# Designing a minibinder for a bacterial M48 peptidase domain protein

How can a small protein grip a surface that is part greasy, part charged and rich in loops? That is the problem posed by this site on a bacterial peptidase M48 domain-containing protein. Its nonpolar side chains invite burial, while the neighbouring charges and backbone groups need partners to replace any water they lose.

Target sequence, possibly one domain of the protein: MEIKTDEKIDLTRVFLELDIETDYLRGLLENVLLVISRFMDVYEGFFGPVHEGRIFNEIAVISETGELYFDSYKMRRFDDEVAMAIVAHELAHYYLGHHKKSGWDANNEKEADQLAEKWGFNIEKLRRCL

Starting binder, 92 residues: NNKNTITPKEVARIIRKVLKRLKRKYRGNPEAVAKIDEALKIANNLSDEQALEQLKRILAILYEIRELIDDRLLELLIEFVEGIIGAIEAMQ

This is the structural model for those sequences.
Amino acid sequence: MEIKTDEKIDLTRVFLELDIETDYLRGLLENVLLVISRFMDVYEGFFGPVHEGRIFNEIAVISETGELYFDSYKMRRFDDEVAMAIVAHELAHYYLGHHKKSGWDANNEKEADQLAEKWGFNIEKLRRCL
Amino acid sequence: NNKNTITPKEVARIIRKVLKRLKRKYRGNPEAVAKIDEALKIANNLSDEQALEQLKRILAILYEIRELIDDRLLELLIEFVEGIIGAIEAMQ
Repeated sequence: MEIKTDEKIDLTRVFLELDIETDYLRGLLENVLLVISRFMDVYEGFFGPVHEGRIFNEIAVISETGELYFDSYKMRRFDDEVAMAIVAHELAHYYLGHHKKSGWDANNEKEADQLAEKWGFNIEKLRRCL
Repeated sequence: NNKNTITPKEVARIIRKVLKRLKRKYRGNPEAVAKIDEALKIANNLSDEQALEQLKRILAILYEIRELIDDRLLELLIEFVEGIIGAIEAMQ
């Protein structure tokens, strides 16, 4: 038996599958995914597992296997608009497949910023804060 | 084949995952734990043939749990189960 789902069911499933302990990061991800969902489907598997923890010299990173890591302690120092832009930037890297490429690339950063801006996140403000 | 579809087995997995997380979080509330365990028993035996009836029974229990705890994850689970029930009913 296969049950046909719609966008609302699919988004709710994605939120239920998030393995995040803190309300802060969960709330940020839910809000960011809600915004992105206006432009594309956000199914289970839109991005890899999401982890929360302290990160040396970084606010957020993505692994080669597509796992997302966020330092919520550093992120709490920013307002919600900037924090959402940080999350969107990492999700843009995942969507564009940048995690499968070796090494840091300035073009990849520009592409991720442009996509997050298309989604409506304030990347200009993020860049001023960093 | 997996895009925009879900099986009763996958629905049961999600329900069990979320209920186990709520059970751990609210382990100090015996009334909530008992109701969560009632819902888990139904989810553990969810079948294609009885999915609609079983999900309606689970939903009724989730509403009772909502009277005992105030939790965002529970509200999301209720929305999900309501959505799945609606999707099954639309197939009939």

All structures here are computed, and each change in binding is a prediction model's judgement of the interface rather than a measurement. Each variant makes one replacement in the working design, the best so far, which is initially the starting binder.

## Tyrosine in place of Arg21

Binder Arg21, in helix 1, forms a salt bridge with target Asp19 and a hydrogen bond to the Leu18 backbone, but lies near the positive Arg26. What happens with tyrosine here?

Result: Predicted affinity falls sharply, and the binder cannot be placed reliably. Losing the charged partner for Asp19 probably outweighs any relief from repulsion. Arg21 stays.

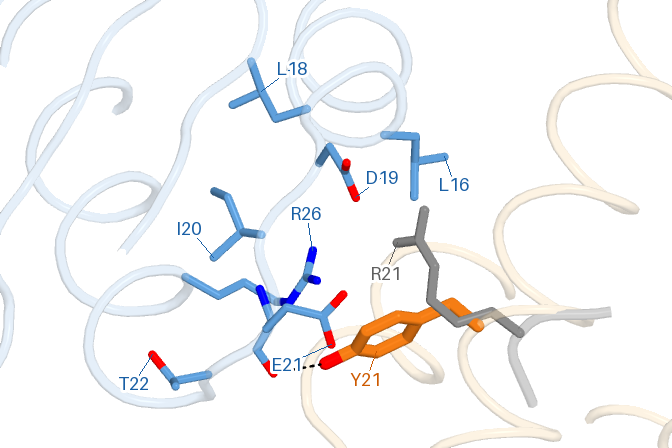
Tyrosine in place of binder Arg21 near target Leu18, Asp19 and Arg26, with the old side chain gray, the new one orange and target residues blue. In every panel, a dashed line is a polar contact in that particular model; only those that persist from model to model count as bonds in the text.

## Glutamate in place of Thr7

Binder Thr7, in the N-terminal loop, only grazes target Met1, Glu2 and Ile3. How does an acid fare there?

Result: The variant ranks about the same and is set aside. Glu7 sits near the likewise negative target Glu2, a mismatch that surrounding water may soften.

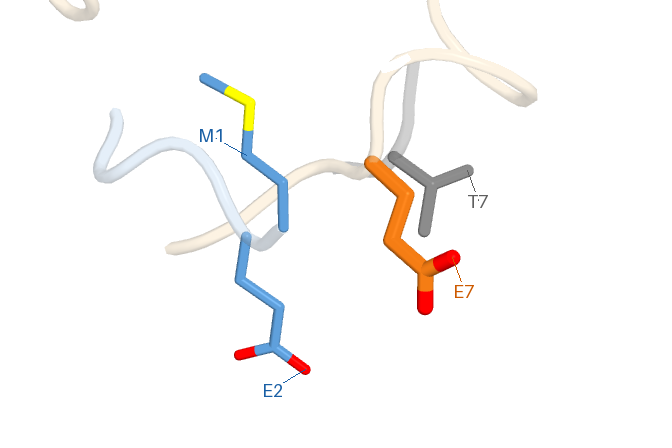
Glutamate in place of binder Thr7, beside target Met1 and Glu2.

## Phenylalanine in place of Leu76

Binder Leu76, in helix 4, rests against target Phe15 and Leu16. What does an aromatic ring change?

Result: Predicted affinity holds level, so leucine remains. The ring keeps these contacts and also reaches target Thr12 and Glu30. Either nonpolar side chain seems adequate.

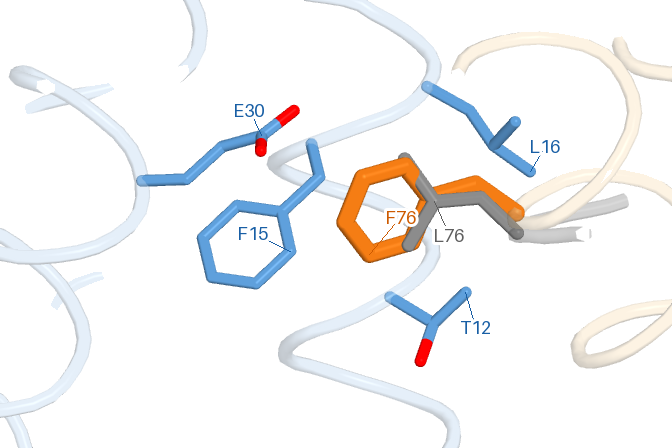
Phenylalanine in place of binder Leu76, with target Thr12, Phe15, Leu16 and Glu30.

## Leucine in place of Ile6

Binder loop residue Ile6 makes a backbone hydrogen bond with target Ile3 and touches Ile3, Thr5 and Arg13. Does side-chain branching matter?

Result: The modelled interface is essentially as good as before, and Ile6 is retained. Leucine gives up packing against target Ile3 but preserves the backbone bond, which may matter more.

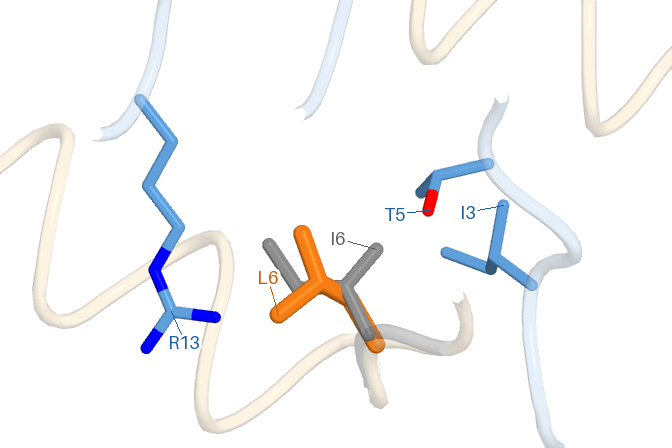
Leucine in place of binder Ile6, near target Ile3, Thr5 and Arg13.

## Glutamine in place of Asn4

Binder Asn4, also in the loop, hydrogen-bonds to target Thr5 through its backbone. What follows from lengthening its side chain?

Result: The variant performs about equally in silico and is not adopted. The bonds to Thr5 persist, while the binder moves and its Arg13 trades a salt bridge with target Glu17 for one with Asp19, perhaps an even exchange.

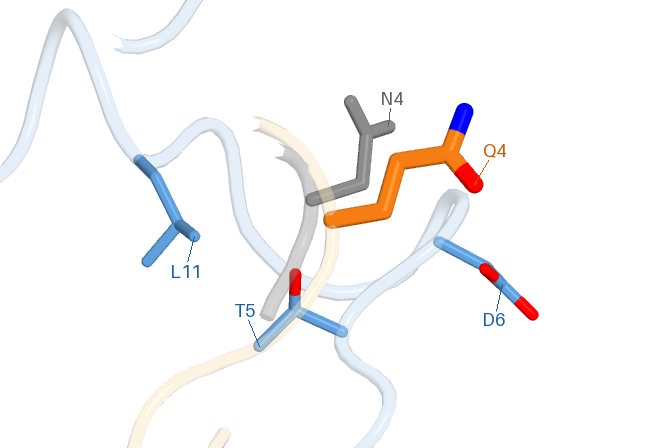
Glutamine in place of binder Asn4 near target Thr5, Asp6 and Leu11, with the old binder laid onto the new pose.

## Lysine in place of Phe80

Binder Phe80, in helix 4, lies against target Ile9 and Leu16. How does a flexible, charged side chain compare?

Result: The variant ranks far worse, with no dependable binding arrangement. These nonpolar neighbours probably cannot compensate a polar group for its lost water. Phe80 stays.

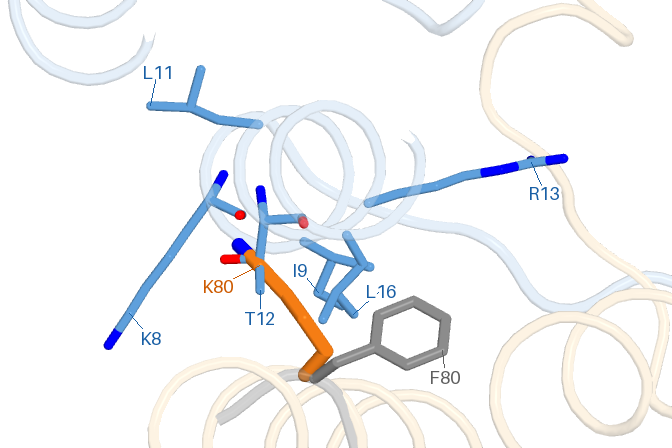
Lysine in place of binder Phe80, laid onto the earlier design's pose near target Ile9, Thr12 and Leu16.

## Glycine in place of Asn45

Binder Asn45, in helix 2, has no lasting contact with the target. Does removing its side chain register?

Result: Predicted affinity rises, and this variant becomes the working design. Gly45 has no lasting target contact either, so the contacts do not explain the gain. An effect on the binder's own shape is possible.

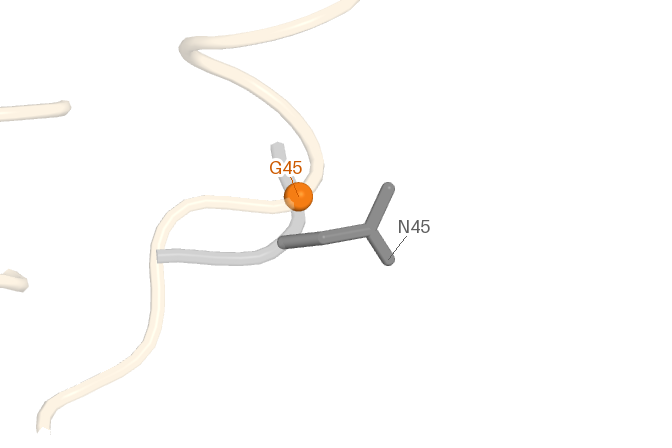
Glycine in place of binder Asn45, with no target residue close enough to be drawn.

## Serine in place of Asn2

Binder Asn2, near the tip of the loop, has no regular partner on the target. What does a smaller polar residue do?

Result: The variant underperforms in silico and is dropped, even though Ser2 touches target Asp6 and hydrogen-bonds to Asp10. The contacts offer no clear cause, and they show that an extra hydrogen bond need not pay.

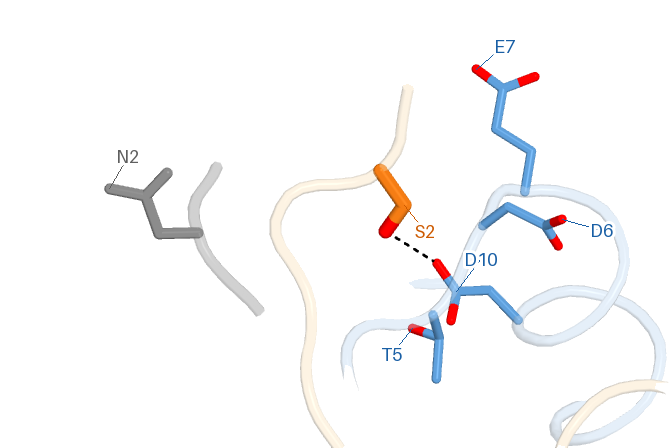
Serine in place of binder Asn2 near target Asp6 and Asp10, with the old binder laid onto the new pose.

## Glutamine in place of Asn4, alongside Gly45

Binder Asn4 still holds target Thr5 through its backbone. How does glutamine behave now that the binder carries Gly45?

Result: This time the variant ranks worse, so Asn4 remains. The Thr5 bonds again survive, and the binder again moves, switching its Arg13 from target Glu17 to Asp19. Such similar contacts leave the different outcome unexplained.

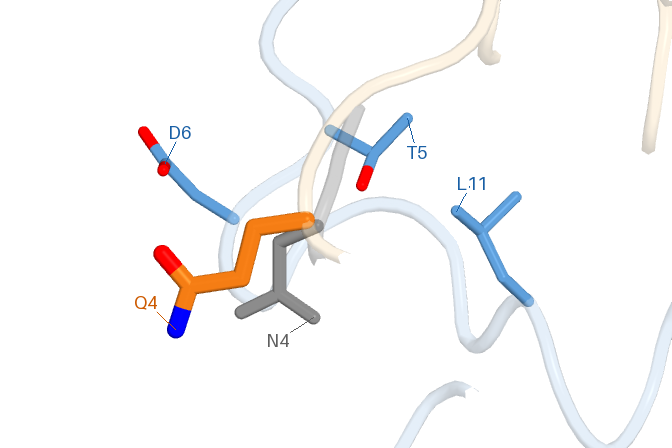
Glutamine in place of Asn4 in the Gly45 binder, near target Thr5, Asp6 and Leu11, with the old binder laid onto the new pose.

## Leucine in place of Arg72

Binder Arg72, in helix 4, forms a salt bridge with target Glu30. What is the effect of a nonpolar replacement?

Result: The modelled interface deteriorates, and arginine is kept. Leu72 finds no consistent partner. Binder Asn4 gains a hydrogen bond to target Asp10, but this apparently does not repay the lost charge pair.

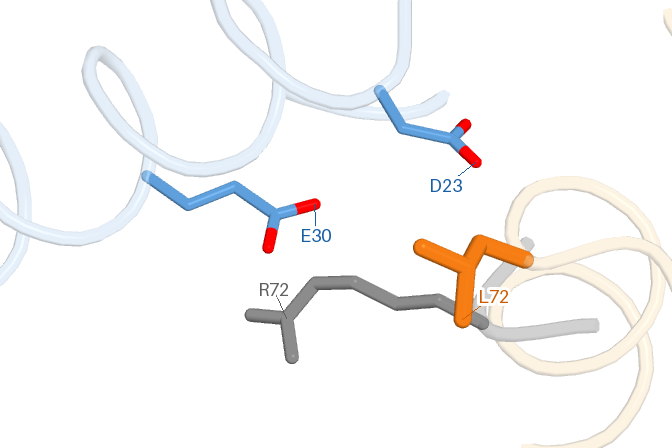
Leucine in place of binder Arg72, with target Asp23 and Glu30.

## Tyrosine in place of Ile14

Binder Ile14, in helix 1, nestles against target Arg13 and Leu16. How does a larger side chain with a hydroxyl fit?

Result: Predicted affinity falls, leaving Ile14 in place. Tyr14 hydrogen-bonds to target Arg13 and reaches Glu17. However, binder Lys17 loses its bond to the Glu17 backbone and binder Leu76 leaves target Leu16, suggesting that the ring disturbs its neighbours.

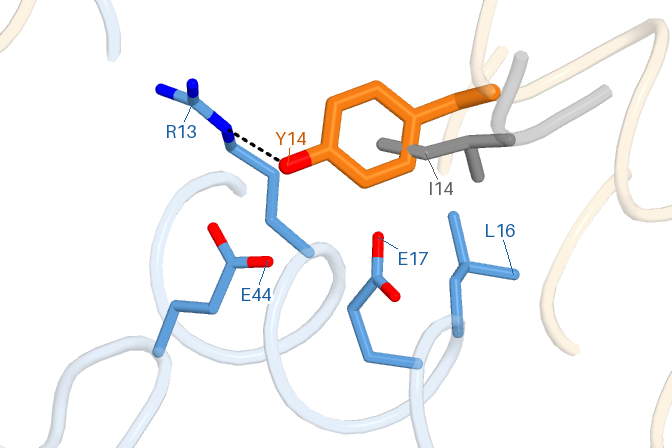
Tyrosine in place of binder Ile14, among target Arg13, Leu16 and Glu17.

## Isoleucine in place of Ala51

Binder Ala51, in helix 3, makes no sustained contact with the target. What does added nonpolar bulk do?

Result: The modelled interface improves, making this the working design. Ile51 meets target Met1 and the binder settles differently: its Asn1 hydrogen-bonds to target Lys100 and the Tyr95 backbone, and its Lys3 touches Leu11. Both the nonpolar contact and the rearrangement may contribute.

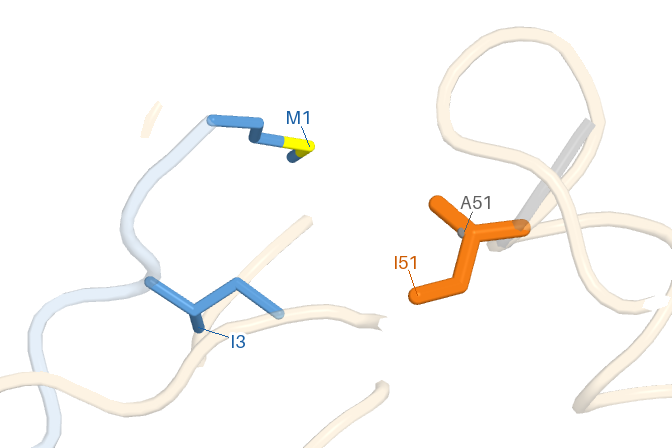
Isoleucine in place of binder Ala51 near target Met1 and Ile3, with the old binder laid onto the new pose.

## Tyrosine in place of Asn2

In the current arrangement, binder Asn2 just brushes target Glu44 and Gly45. How does an aromatic residue fare at this position?

Result: The variant outperforms the working design in silico and succeeds it. Tyr2 lies against target Phe46 and Tyr95 and hydrogen-bonds to the Asp41 backbone. It probably supplies aromatic packing that small polar residues cannot, although serine was tested on an earlier design.

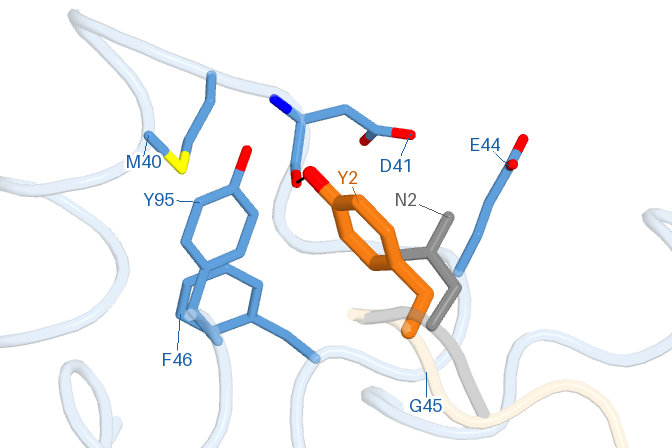
Tyrosine in place of binder Asn2, with target Asp41, Phe46 and Tyr95.

## Serine in place of Leu73

Binder Leu73, in helix 4, makes only glancing contact with target Glu17 and Leu18. What happens if it becomes small and polar?

Result: Predicted affinity falls steeply, so Leu73 stays. Ser73 still skims Leu18, but distant loop contacts vanish, including the backbone bond from binder Asn1 to target Tyr95. Leucine may support the binder's fold, since its direct contacts hardly explain the loss.

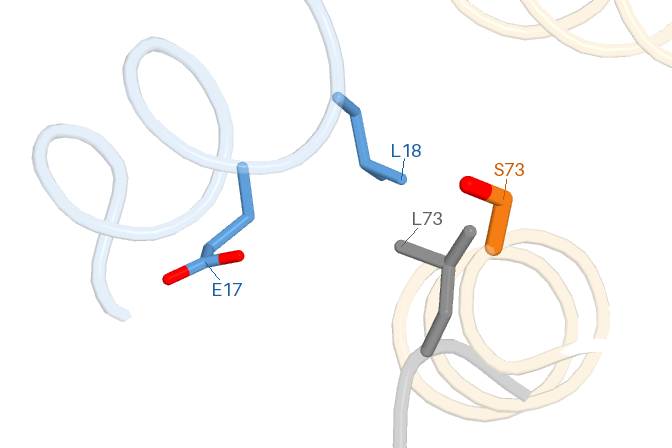
Serine in place of binder Leu73, beside target Glu17 and Leu18.

## Tyrosine in place of Phe80

Binder Phe80 now sits against target Val14 and Leu18. What difference does a hydroxyl on the ring make?

Result: The variant ranks far worse and is discarded. The binder is repositioned, with Tyr80 against target Ile9, Thr12, Arg13 and Leu16, and binder Tyr2 parted from Asp41 and Phe46. As with lysine, a polar group seems poorly suited to this position.

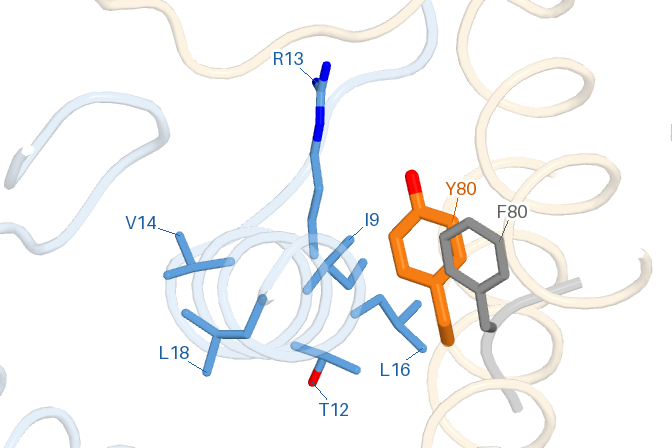
Tyrosine in place of binder Phe80, with target Ile9, Thr12, Arg13, Val14, Leu16 and Leu18.

## Leucine in place of Asn4

Binder Asn4 continues to bond to target Thr5 through its backbone. What does a nonpolar side chain change?

Result: Predicted affinity is about unchanged, and Asn4 is retained. Leu4 keeps the Thr5 bonds and adds packing and a backbone bond with target Asp6. Binder Asn1 loses its backbone pairing with Tyr95, and Tyr2 leaves Asp41 and Phe46, so gains and losses may cancel.

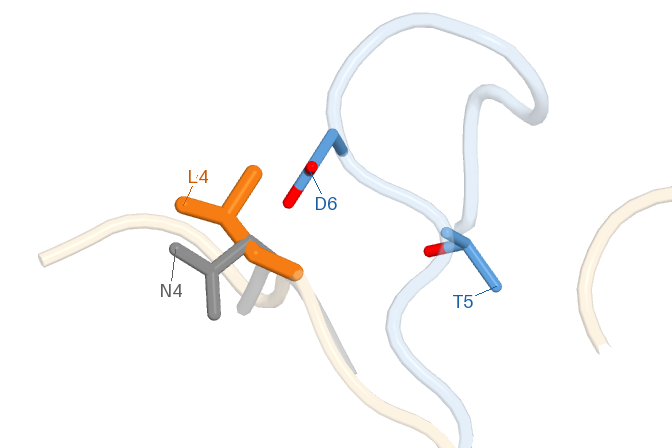
Leucine in place of binder Asn4 near target Thr5 and Asp6, with the old binder laid onto the new pose.

## Glutamine in place of Glu10

Binder Glu10, in helix 1, leans on target Pro49. What comes of removing the charge while keeping the size?

Result: The modelled interface deteriorates greatly, so Glu10 stays. Gln10 scarcely reaches Pro49, and the binder's Asn1, Tyr2 and Lys3 lose contacts with target Tyr95, Asp41 and Leu11, respectively. The charge may help organise the binder, but this is uncertain: Glu10 has no salt bridge to the target, and the Leu4 variant tolerates some of the same losses.

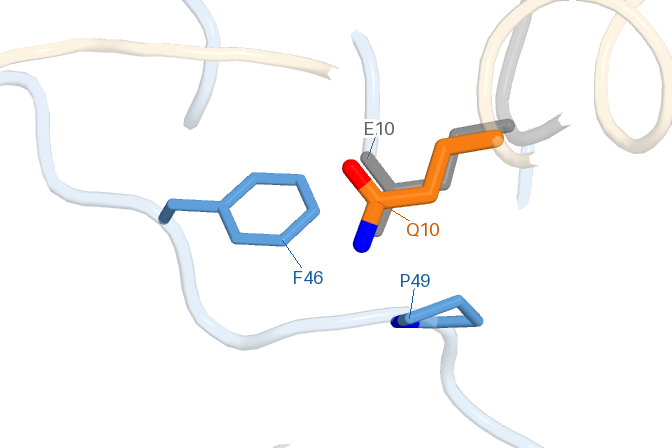
Glutamine in place of binder Glu10, near target Phe46 and Pro49.

## What this target wants from a binder

The best design carries tyrosine in place of Asn2, glycine in place of Asn45 and isoleucine in place of Ala51. It ranks far better than the start, and its interface is predicted with confidence.

Final sequence: NYKNTITPKEVARIIRKVLKRLKRKYRGNPEAVAKIDEALKIANGLSDEQILEQLKRILAILYEIRELIDDRLLELLIEFVEGIIGAIEAMQ

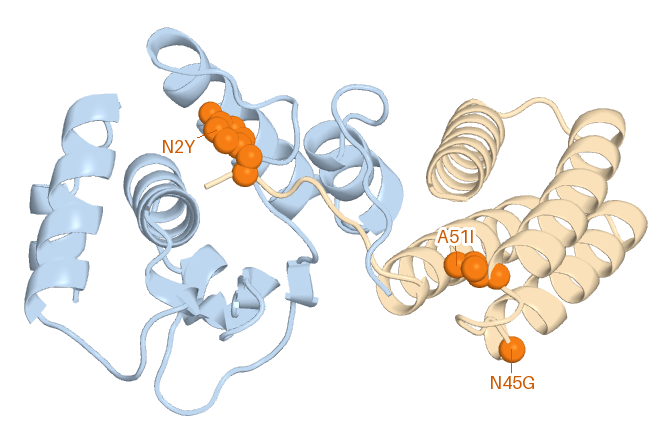
The whole final complex, with the target pale blue, the binder pale orange and side chains that differ from the start as orange spheres.

The predictions favor an N-terminal binder loop whose residues 4 and 6 make backbone bonds with target Thr5 and Ile3, with an aromatic residue at binder position 2 reaching target Phe46 and Tyr95.

They also favor nonpolar cover for the target's greasy patches. Binder Ile51 meets target Met1, binder Ile14 meets Phe15 and Leu18, and binder Phe80 meets Val14 and Leu18. At binder position 76, leucine and phenylalanine rank alike in the starting design.

Arginine is preferred to the uncharged replacements tried at binder positions 21 and 72. In the final model, Arg21 bonds to the target's Leu18 backbone and Arg72 pairs with target Glu17, while binder Arg13 and Lys17 pair with target Asp19. Binder Glu10, Gly45 and Leu73 are favored too, for reasons their contacts leave unclear.

The changes to avoid, on these predictions, are polar groups at binder positions 73 and 80, a bulky tyrosine at 14, serine at 2, glutamine at 4, and loss of charge at 10, 21 or 72.